Reading the interface of a minibinder for a head-tail connector protein

The target is a head-tail connector protein from Eubacteriales: MELIDDAMQYAHAEESKDQVQPLFDAVYAYITNAIEEKDPEKNDNNPIFRLAVKMLFAQWYDDRSQEKGLSKLAFGLRAVIDQIQNGSGGDENAGG

The starting design is a helical minibinder of 78 residues: SEEEEEAEELAGILEGMLEYLRAVRDDEESEFSEVARDPRKRRRYATAYRTLRRRFPDYSDEEDVRAVLDIYARLLSA

Co-folded model of the target and the binder:
Amino acid sequence: MELIDDAMQYAHAEESKDQVQPLFDAVYAYITNAIEEKDPEKNDNNPIFRLAVKMLFAQWYDDRSQEKGLSKLAFGLRAVIDQIQNGSGGDENAGG
Amino acid sequence: SEEEEEAEELAGILEGMLEYLRAVRDDEESEFSEVARDPRKRRRYATAYRTLRRRFPDYSDEEDVRAVLDIYARLLSA
């Protein structure tokens, strides 16, 4: 099963794949940018990677349905992921 | 606020999963060895395991959730 199809089932999404593809692509990029493994075949078959993608997708999907855009929760997760990515030279300024 | 606490919990779960993914490159056995040798790392995985179980109890039938919980349980029992 393709990861996007699995993420849609996990989130209980009712839209078509084409409608959620941009959101899925954004989630996939956030997670892959936070890790060193770049091979999509390895990542798409790694259950920890798959769950991370599906969890974030479901969160952003629910926030989109509610607010028609990225939510304040997504900004909080973005700040944590940015800090992880920039850990060697990053800034701690994550005030809310 | 309850929304901020939920976001922090979710971020913590994601951080733990990303830390595992960065540590396990081609060989899960190296991470199992490091967890067995490092009490601080072991405690981090134990916290992640309990948090994931509490946060997603309804996902016990989800194959990926079950696989992740199994990986963490095996990692902690090594």

The site is mostly helical. Binder helix 1 lies across the target's nonpolar I31, I35, I48, F49, L51, A52 and M55. Binder helix 4 covers target P47, I48 and L51, and acidic binder residues at and just before its start meet target R50 and K54. Every structure here is computed, as is every judgment of whether binding rises, falls or holds; nothing is measured. Edits always refer to the binder, and each round starts from the best design so far.

Round 1 makes Y20->F/F56->L/Y59->W/E62->F, after which the binder is predicted to hold the target far more loosely than the starting design does. No reliable bound structure emerges. Originally, Y20 rests on target I48, F56 rests on target M55, and E62 forms a salt bridge with target K54, while Y59 has no steady partner. Phenylalanine cannot supply that charge pair, which may matter, but the edits cannot be separated.

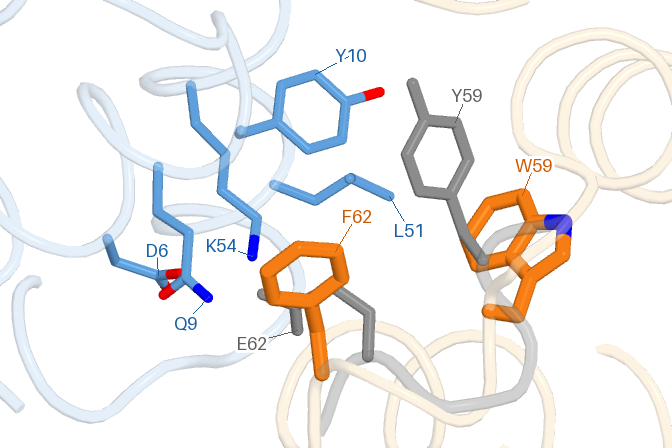
Y59->W and E62->F near target D6, Y10 and K54, with old side chains gray, new ones orange and target residues blue. Dashes in these pictures mark polar contacts in a single prediction; the text counts only contacts that most of the models share.

In round 2, the binder bearing M17->L is predicted to outperform the starting design. Methionine in this helix 1 position touches target I48, L51, A52 and M55. Leucine keeps all but M55, and binder L18 also lets go of target A34. The gain probably reflects fit: leucine is less flexible and favors helices, so it may settle into this nonpolar patch at less cost. The edit is carried forward.

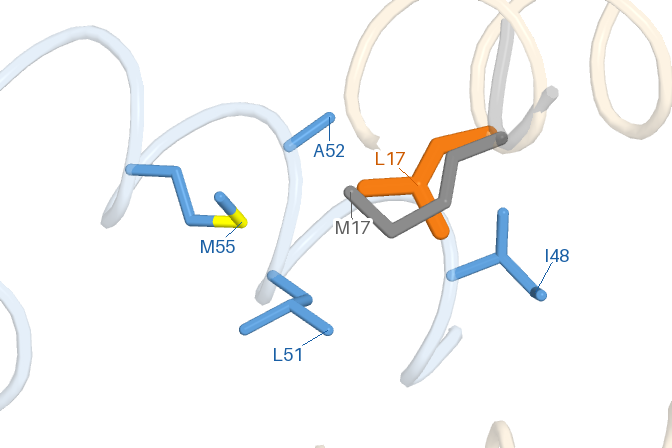
M17->L beside target I48, L51, A52 and M55.

Round 3 brings A7->F/L52->F/D64->A/V68->W, which the modeling suggests greatly loosens binding. The complex becomes too uncertain to read. A7 has no steady contact by now, and L52 leans on target L51. On helix 4, alanine removes the salt bridges from D64 to target R50 and K54, while tryptophan puts a large ring where V68 fits against target P47, I48 and L51. Lost charge and crowding are both plausible causes.

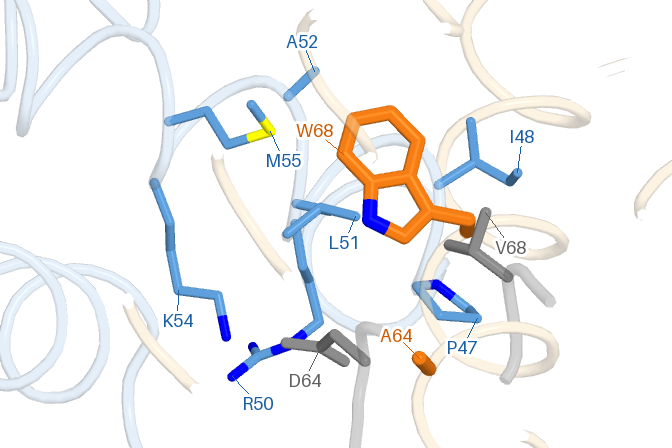
D64->A and V68->W laid onto the earlier pose, near target P47, I48, R50, L51 and K54.

For round 4, L14->P/L17->F/L21->M/E62->L, the prediction is a large setback, with no dependable pose. The replaced leucines all lie on helix 1: L14 against target A52, L17 against target I48, L51 and A52, and L21 against target I35, I48 and F49. Proline could disrupt that helix just as its contact face is reshaped, and E62->L also gives up the bridge to target K54.

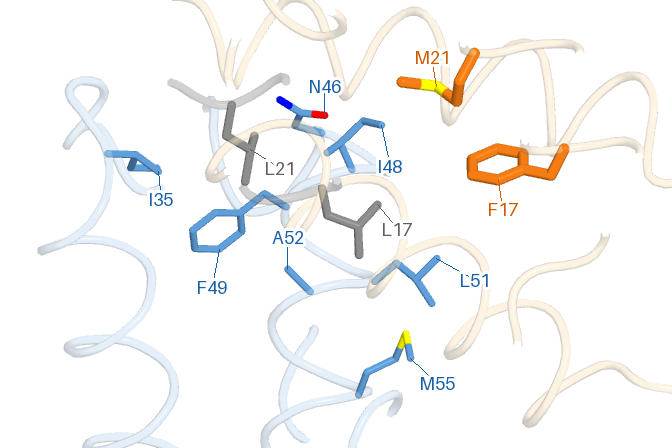
L21->M and L17->F laid onto the earlier pose, near target I35, I48, F49, L51 and A52.

Round 5 looks at L14->Y/L17->E/R25->Q/Y72->Q, and the predicted call is sharply reduced binding. The binder finds no convincing placement. Beforehand, loop residue R25 touches target E36 and Y72 only grazes target I48. Suspicion falls more on helix 1, where a bulky tyrosine replaces the leucine over target A52, and position 17 now offers a charge to a nonpolar patch.

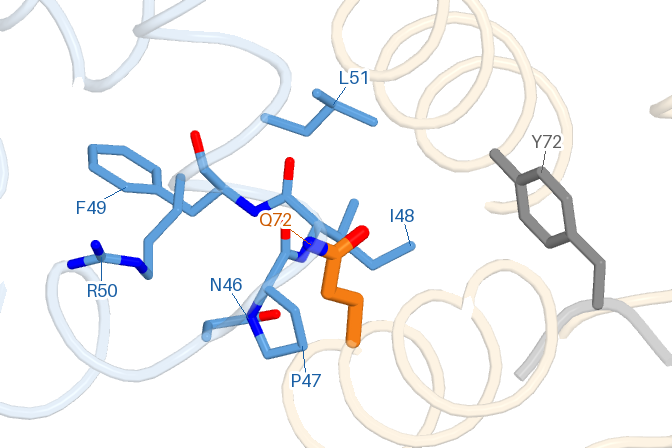
Y72->Q laid onto the earlier pose, near target N46, P47 and I48.

Round 6 tests L21->A alone, and the computed verdict is a heavy loss. Leucine here spans target I35, I48 and F49, and without it no trustworthy complex forms. Alanine suits a helix well, so the likely problem is reach: a methyl group cannot fill the space between these large nonpolar side chains.

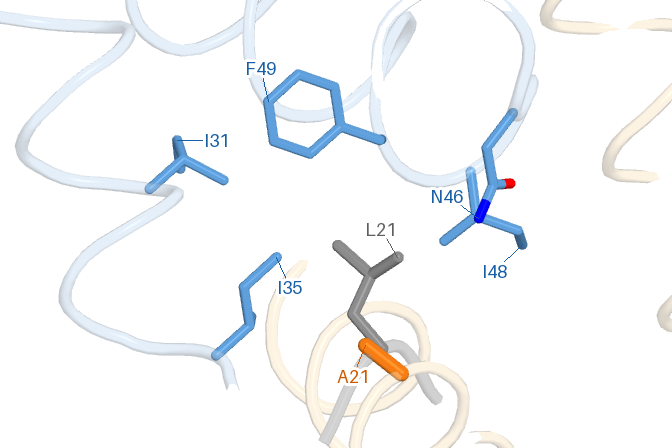
L21->A laid onto the earlier pose, near target I35, I48 and F49.

After round 7's E4->Q/L14->I/L21->W, the binder is expected to grip far more weakly than the best design so far. Its placement is again unresolved. E4 has no steady partner, and L14->I keeps the size of the side chain facing target A52 while moving its branch. Tryptophan may be too large for the space that L21 fills among target I35, I48 and F49, though this round does not isolate it.

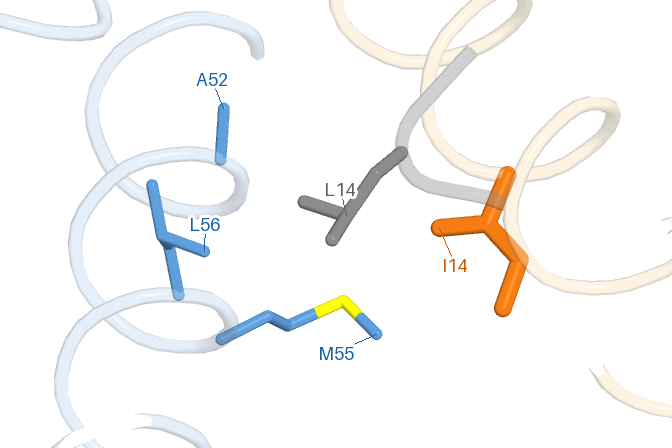
L14->I laid onto the earlier pose, near target A52, M55 and L56.

In round 8, the binder bearing L17->I is predicted to fall far short of the best design so far. Isoleucine still touches target I48, L51 and A52. Elsewhere, binder L10 picks up target M55 and binder V68 loses target P47. These shifts hardly explain so large a drop. Isoleucine branches next to the backbone, which may fit this particular spot poorly despite its equal size.

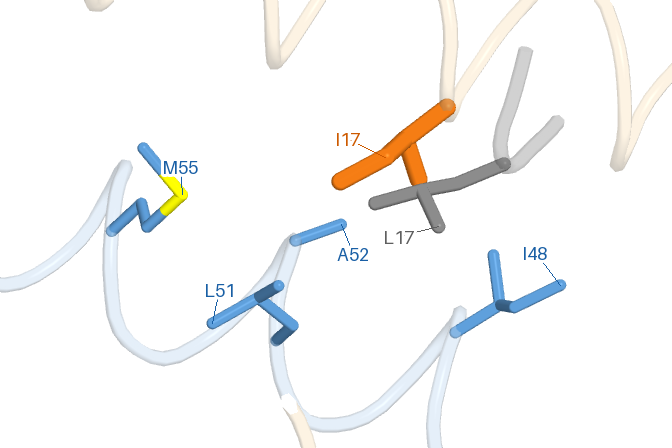
L17->I beside target I48, L51, A52 and M55.

Round 9 makes L14->I/E19->D/K41->L/Y59->H, and the modeled complex suggests tighter binding. Position 14 trades its contact with target A52 for target M55 and L56, a nonpolar surface well suited to isoleucine. The other edited positions have no steady target contact before or after. That makes I14 the natural explanation, but it is never tested alone, and it also appeared in round 7. All four edits are carried forward.

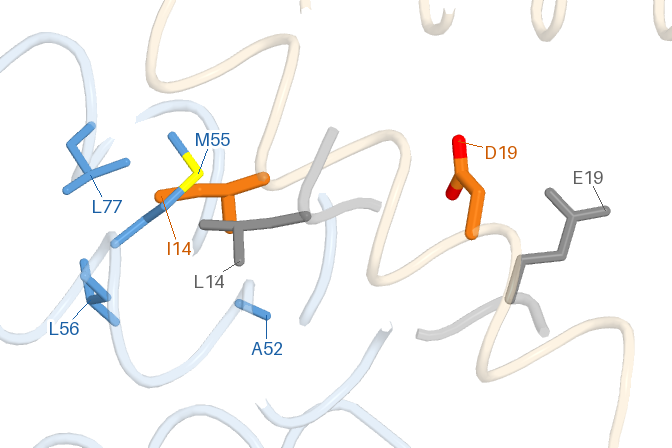
L14->I and E19->D, with target A52, M55, L56 and L77.

For round 10, A11->Q, the prediction is a setback. In the best design so far, this helix 1 alanine sits against target V80. The longer, polar glutamine loses that contact and finds no steady replacement, so in this setting it seems to surrender a little nonpolar packing for nothing.

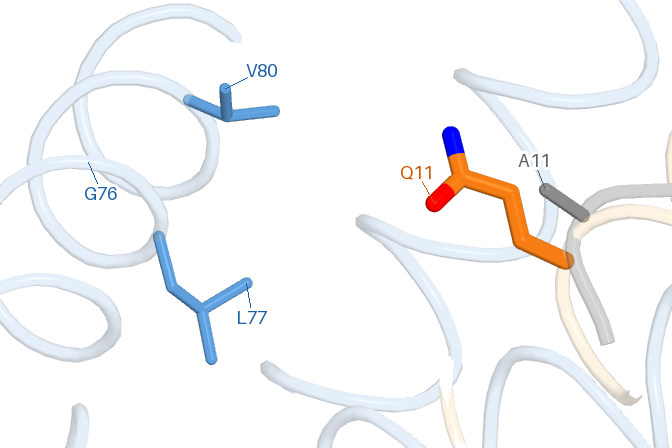
A11->Q near target G76, L77 and V80.

Round 11 looks at A67->S, and the predicted call is essentially unchanged binding. Both side chains rest on target P47 from helix 4. Serine is nearly as small as alanine, and its hydroxyl apparently neither helps nor hinders. The design keeps alanine.

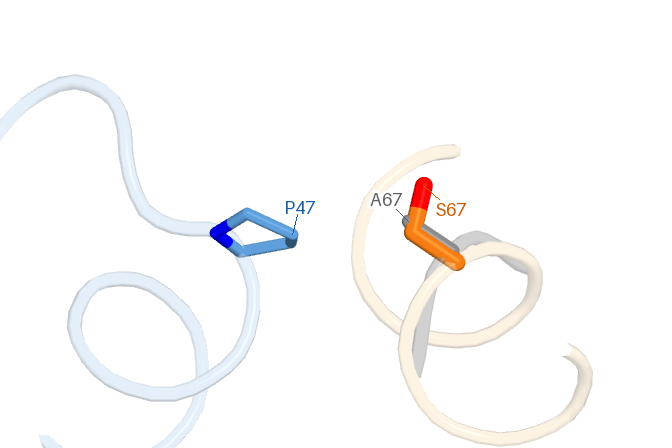
A67->S beside target P47.

Round 12 combines A11->Q/L21->A/S60->A, and the computed verdict is a large loss, without a credible pose. S60 is a loop residue with no steady partner, and A11 is the contact with target V80. Shortening L21 was already enough to do such damage in round 6, so the space left at target I35, I48 and F49 is the simplest explanation.

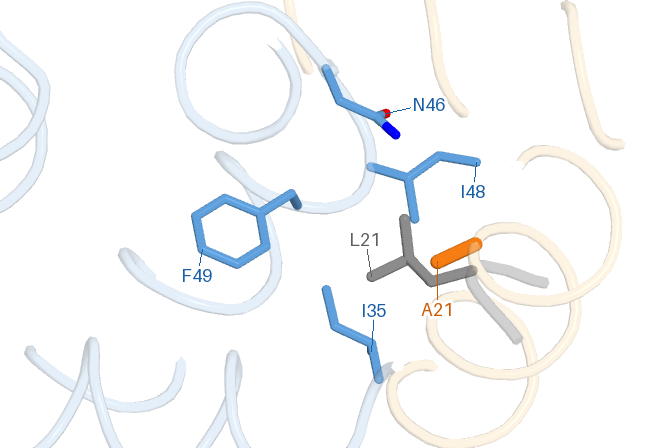
L21->A near target I35, N46, I48 and F49.

After round 13's L17->M/L18->W/R22->M/D64->Q, the binder is predicted to hold on far more loosely, and no bound arrangement can be trusted. Position 17 returns to the less favored methionine, and tryptophan enlarges the residue lying on target I31 and A34. R22->M removes the group that hydrogen bonds to the backbone of target A34, while neutral glutamine cannot reproduce the salt bridges from D64 to target R50 and K54. Any of these could contribute.

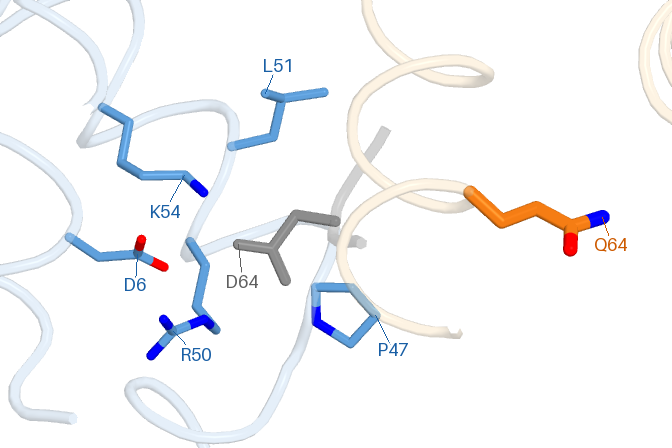
D64->Q laid onto the earlier pose, near target D6, R50 and K54.

In round 14, the binder bearing A11->Q/D26->P/R44->Q is predicted to outperform the best design so far. Q11 now hydrogen bonds to target Q59, replacing alanine's contact with target V80. In the loop after helix 1, P26 nestles against target E37 and K42, where aspartate had no steady contact. Position 44 stays out of the interface, and binder R22 loses its hydrogen bond to target A34.

Proline may stiffen the loop, and it removes an acid that lay near target E37 in the starting design. Since A11->Q alone was unfavorable, its new bond seems to depend on the accompanying edits, and none can take sole credit. All three are carried forward.

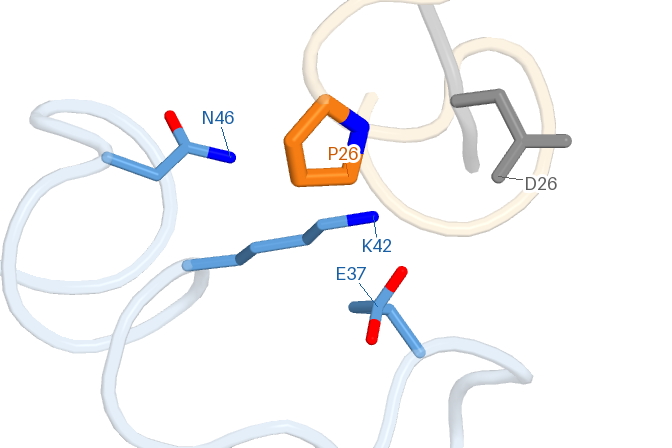
D26->P near target E37, K42 and N46, with the old binder laid onto the new pose.

Round 15 brings R22->A/F56->L/A67->E/Y72->R, which the modeling suggests greatly weakens binding. No firm pose remains to inspect. The first two edits shrink side chains that lie on target I35 and Y10, respectively. Glutamate puts bulk and charge against target P47, and arginine replaces a tyrosine that brushes target I48. Thinner packing and charge beside nonpolar residues may both count.

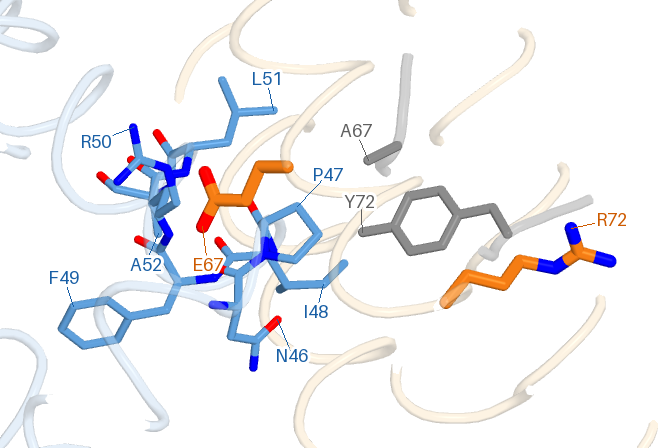
Y72->R and A67->E laid onto the earlier pose, near target P47, I48 and R50.

For round 16, Q11->A/Y20->F/V68->T, the prediction is a large setback. A11 only skims target Q59, losing the hydrogen bond, while F20 keeps tyrosine's contact with target I48. T68 hydrogen bonds to the backbone of target P47 and still touches target I48 and L51. Binder R22 regains its bond to target A34, but P26 leaves target E37 and K42. New hydrogen bonds are no guarantee of improvement: the lost contacts, or a hydroxyl in a nonpolar spot, may outweigh them.

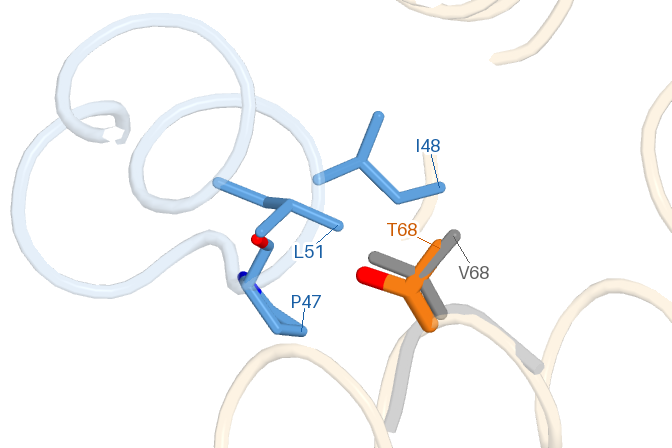
V68->T beside target P47, I48 and L51, with the old binder laid onto the new pose.

Round 17 looks at R22->N/R25->E/E62->P, and the predicted call is much weaker binding, with no reliable complex. Asparagine shortens the side chain resting on target I35. R25->E places an acid where arginine just reaches target E36, inviting repulsion, and proline ends the salt bridge from position 62 to target K54. Their separate effects are unknown.

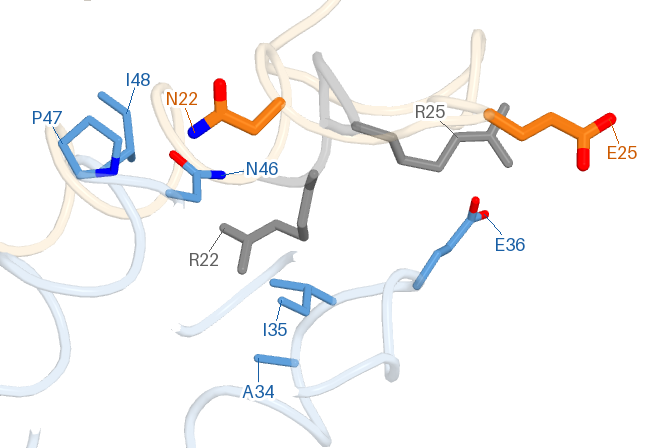
R22->N and R25->E laid onto the earlier pose, near target A34, I35 and E36.

Round 18 tests I14->P, and the computed verdict is a heavy loss, again with the pose unresolved. Isoleucine covers target M55 and L56 from the middle of helix 1. Proline has less reach and lacks the backbone NH that a helix needs, so it probably harms both the contact and the helix that presents it.

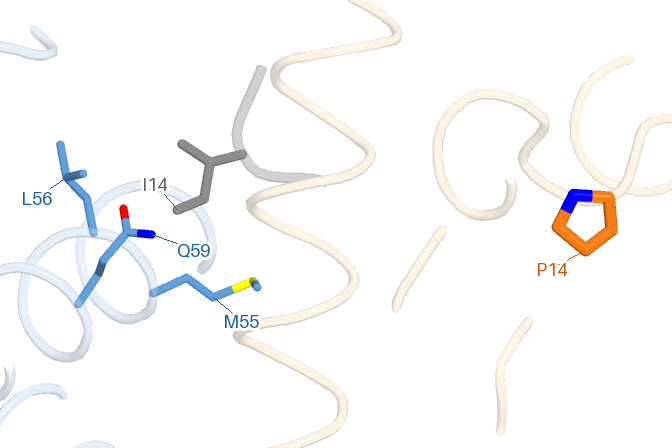
I14->P laid onto the earlier pose, near target M55, L56 and Q59.

The best design overall comes from round 14 and carries A11->Q/L14->I/M17->L/E19->D/D26->P/K41->L/R44->Q/Y59->H. It is predicted to bind far better than the starting design, and its interface is modeled with confidence.

Its sequence is: SEEEEEAEELQGIIEGLLDYLRAVRPDEESEFSEVARDPRLRRQYATAYRTLRRRFPDHSDEEDVRAVLDIYARLLSA

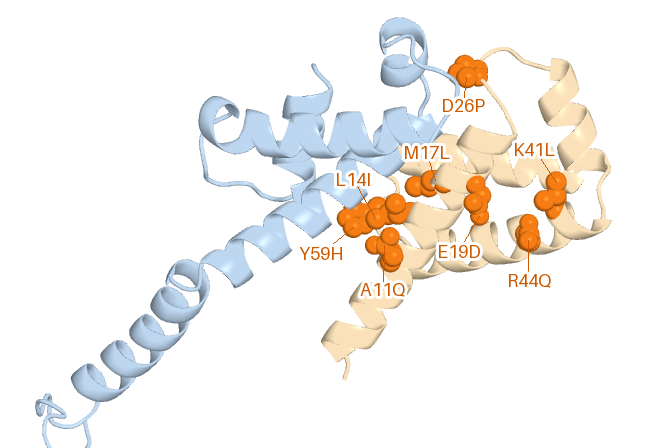
The final complex, with the target pale blue, the binder pale orange and side chains that differ from the start as orange spheres.

For this target, the predictions favor an unbroken helix 1 presenting medium-sized nonpolar side chains. The firmest evidence comes from single edits. Binder position 17 prefers leucine to methionine or isoleucine against target I48, L51 and A52. Position 21 needs more reach than alanine offers at target I35, I48 and F49, and does well with leucine. Position 14 accommodates isoleucine on target M55 and L56, but not proline.

Around that core, the favored design keeps V68 on target P47, I48 and L51, a small alanine or serine at 67, and acidic E62 and D64 facing the target's K54 and R50. It also has Q11 bonding to target Q59 and P26 against target E37 and K42, gained together. Apart from position 67, support for these choices rests on contacts and combined edits, so it is less certain.

The predictions argue most clearly against proline at 14, isoleucine at 17 and alanine at 21. More tentatively, they discourage large rings at the closely packed positions, charged or polar groups on the target's nonpolar patch, and removal of the acids that pair with its basic residues.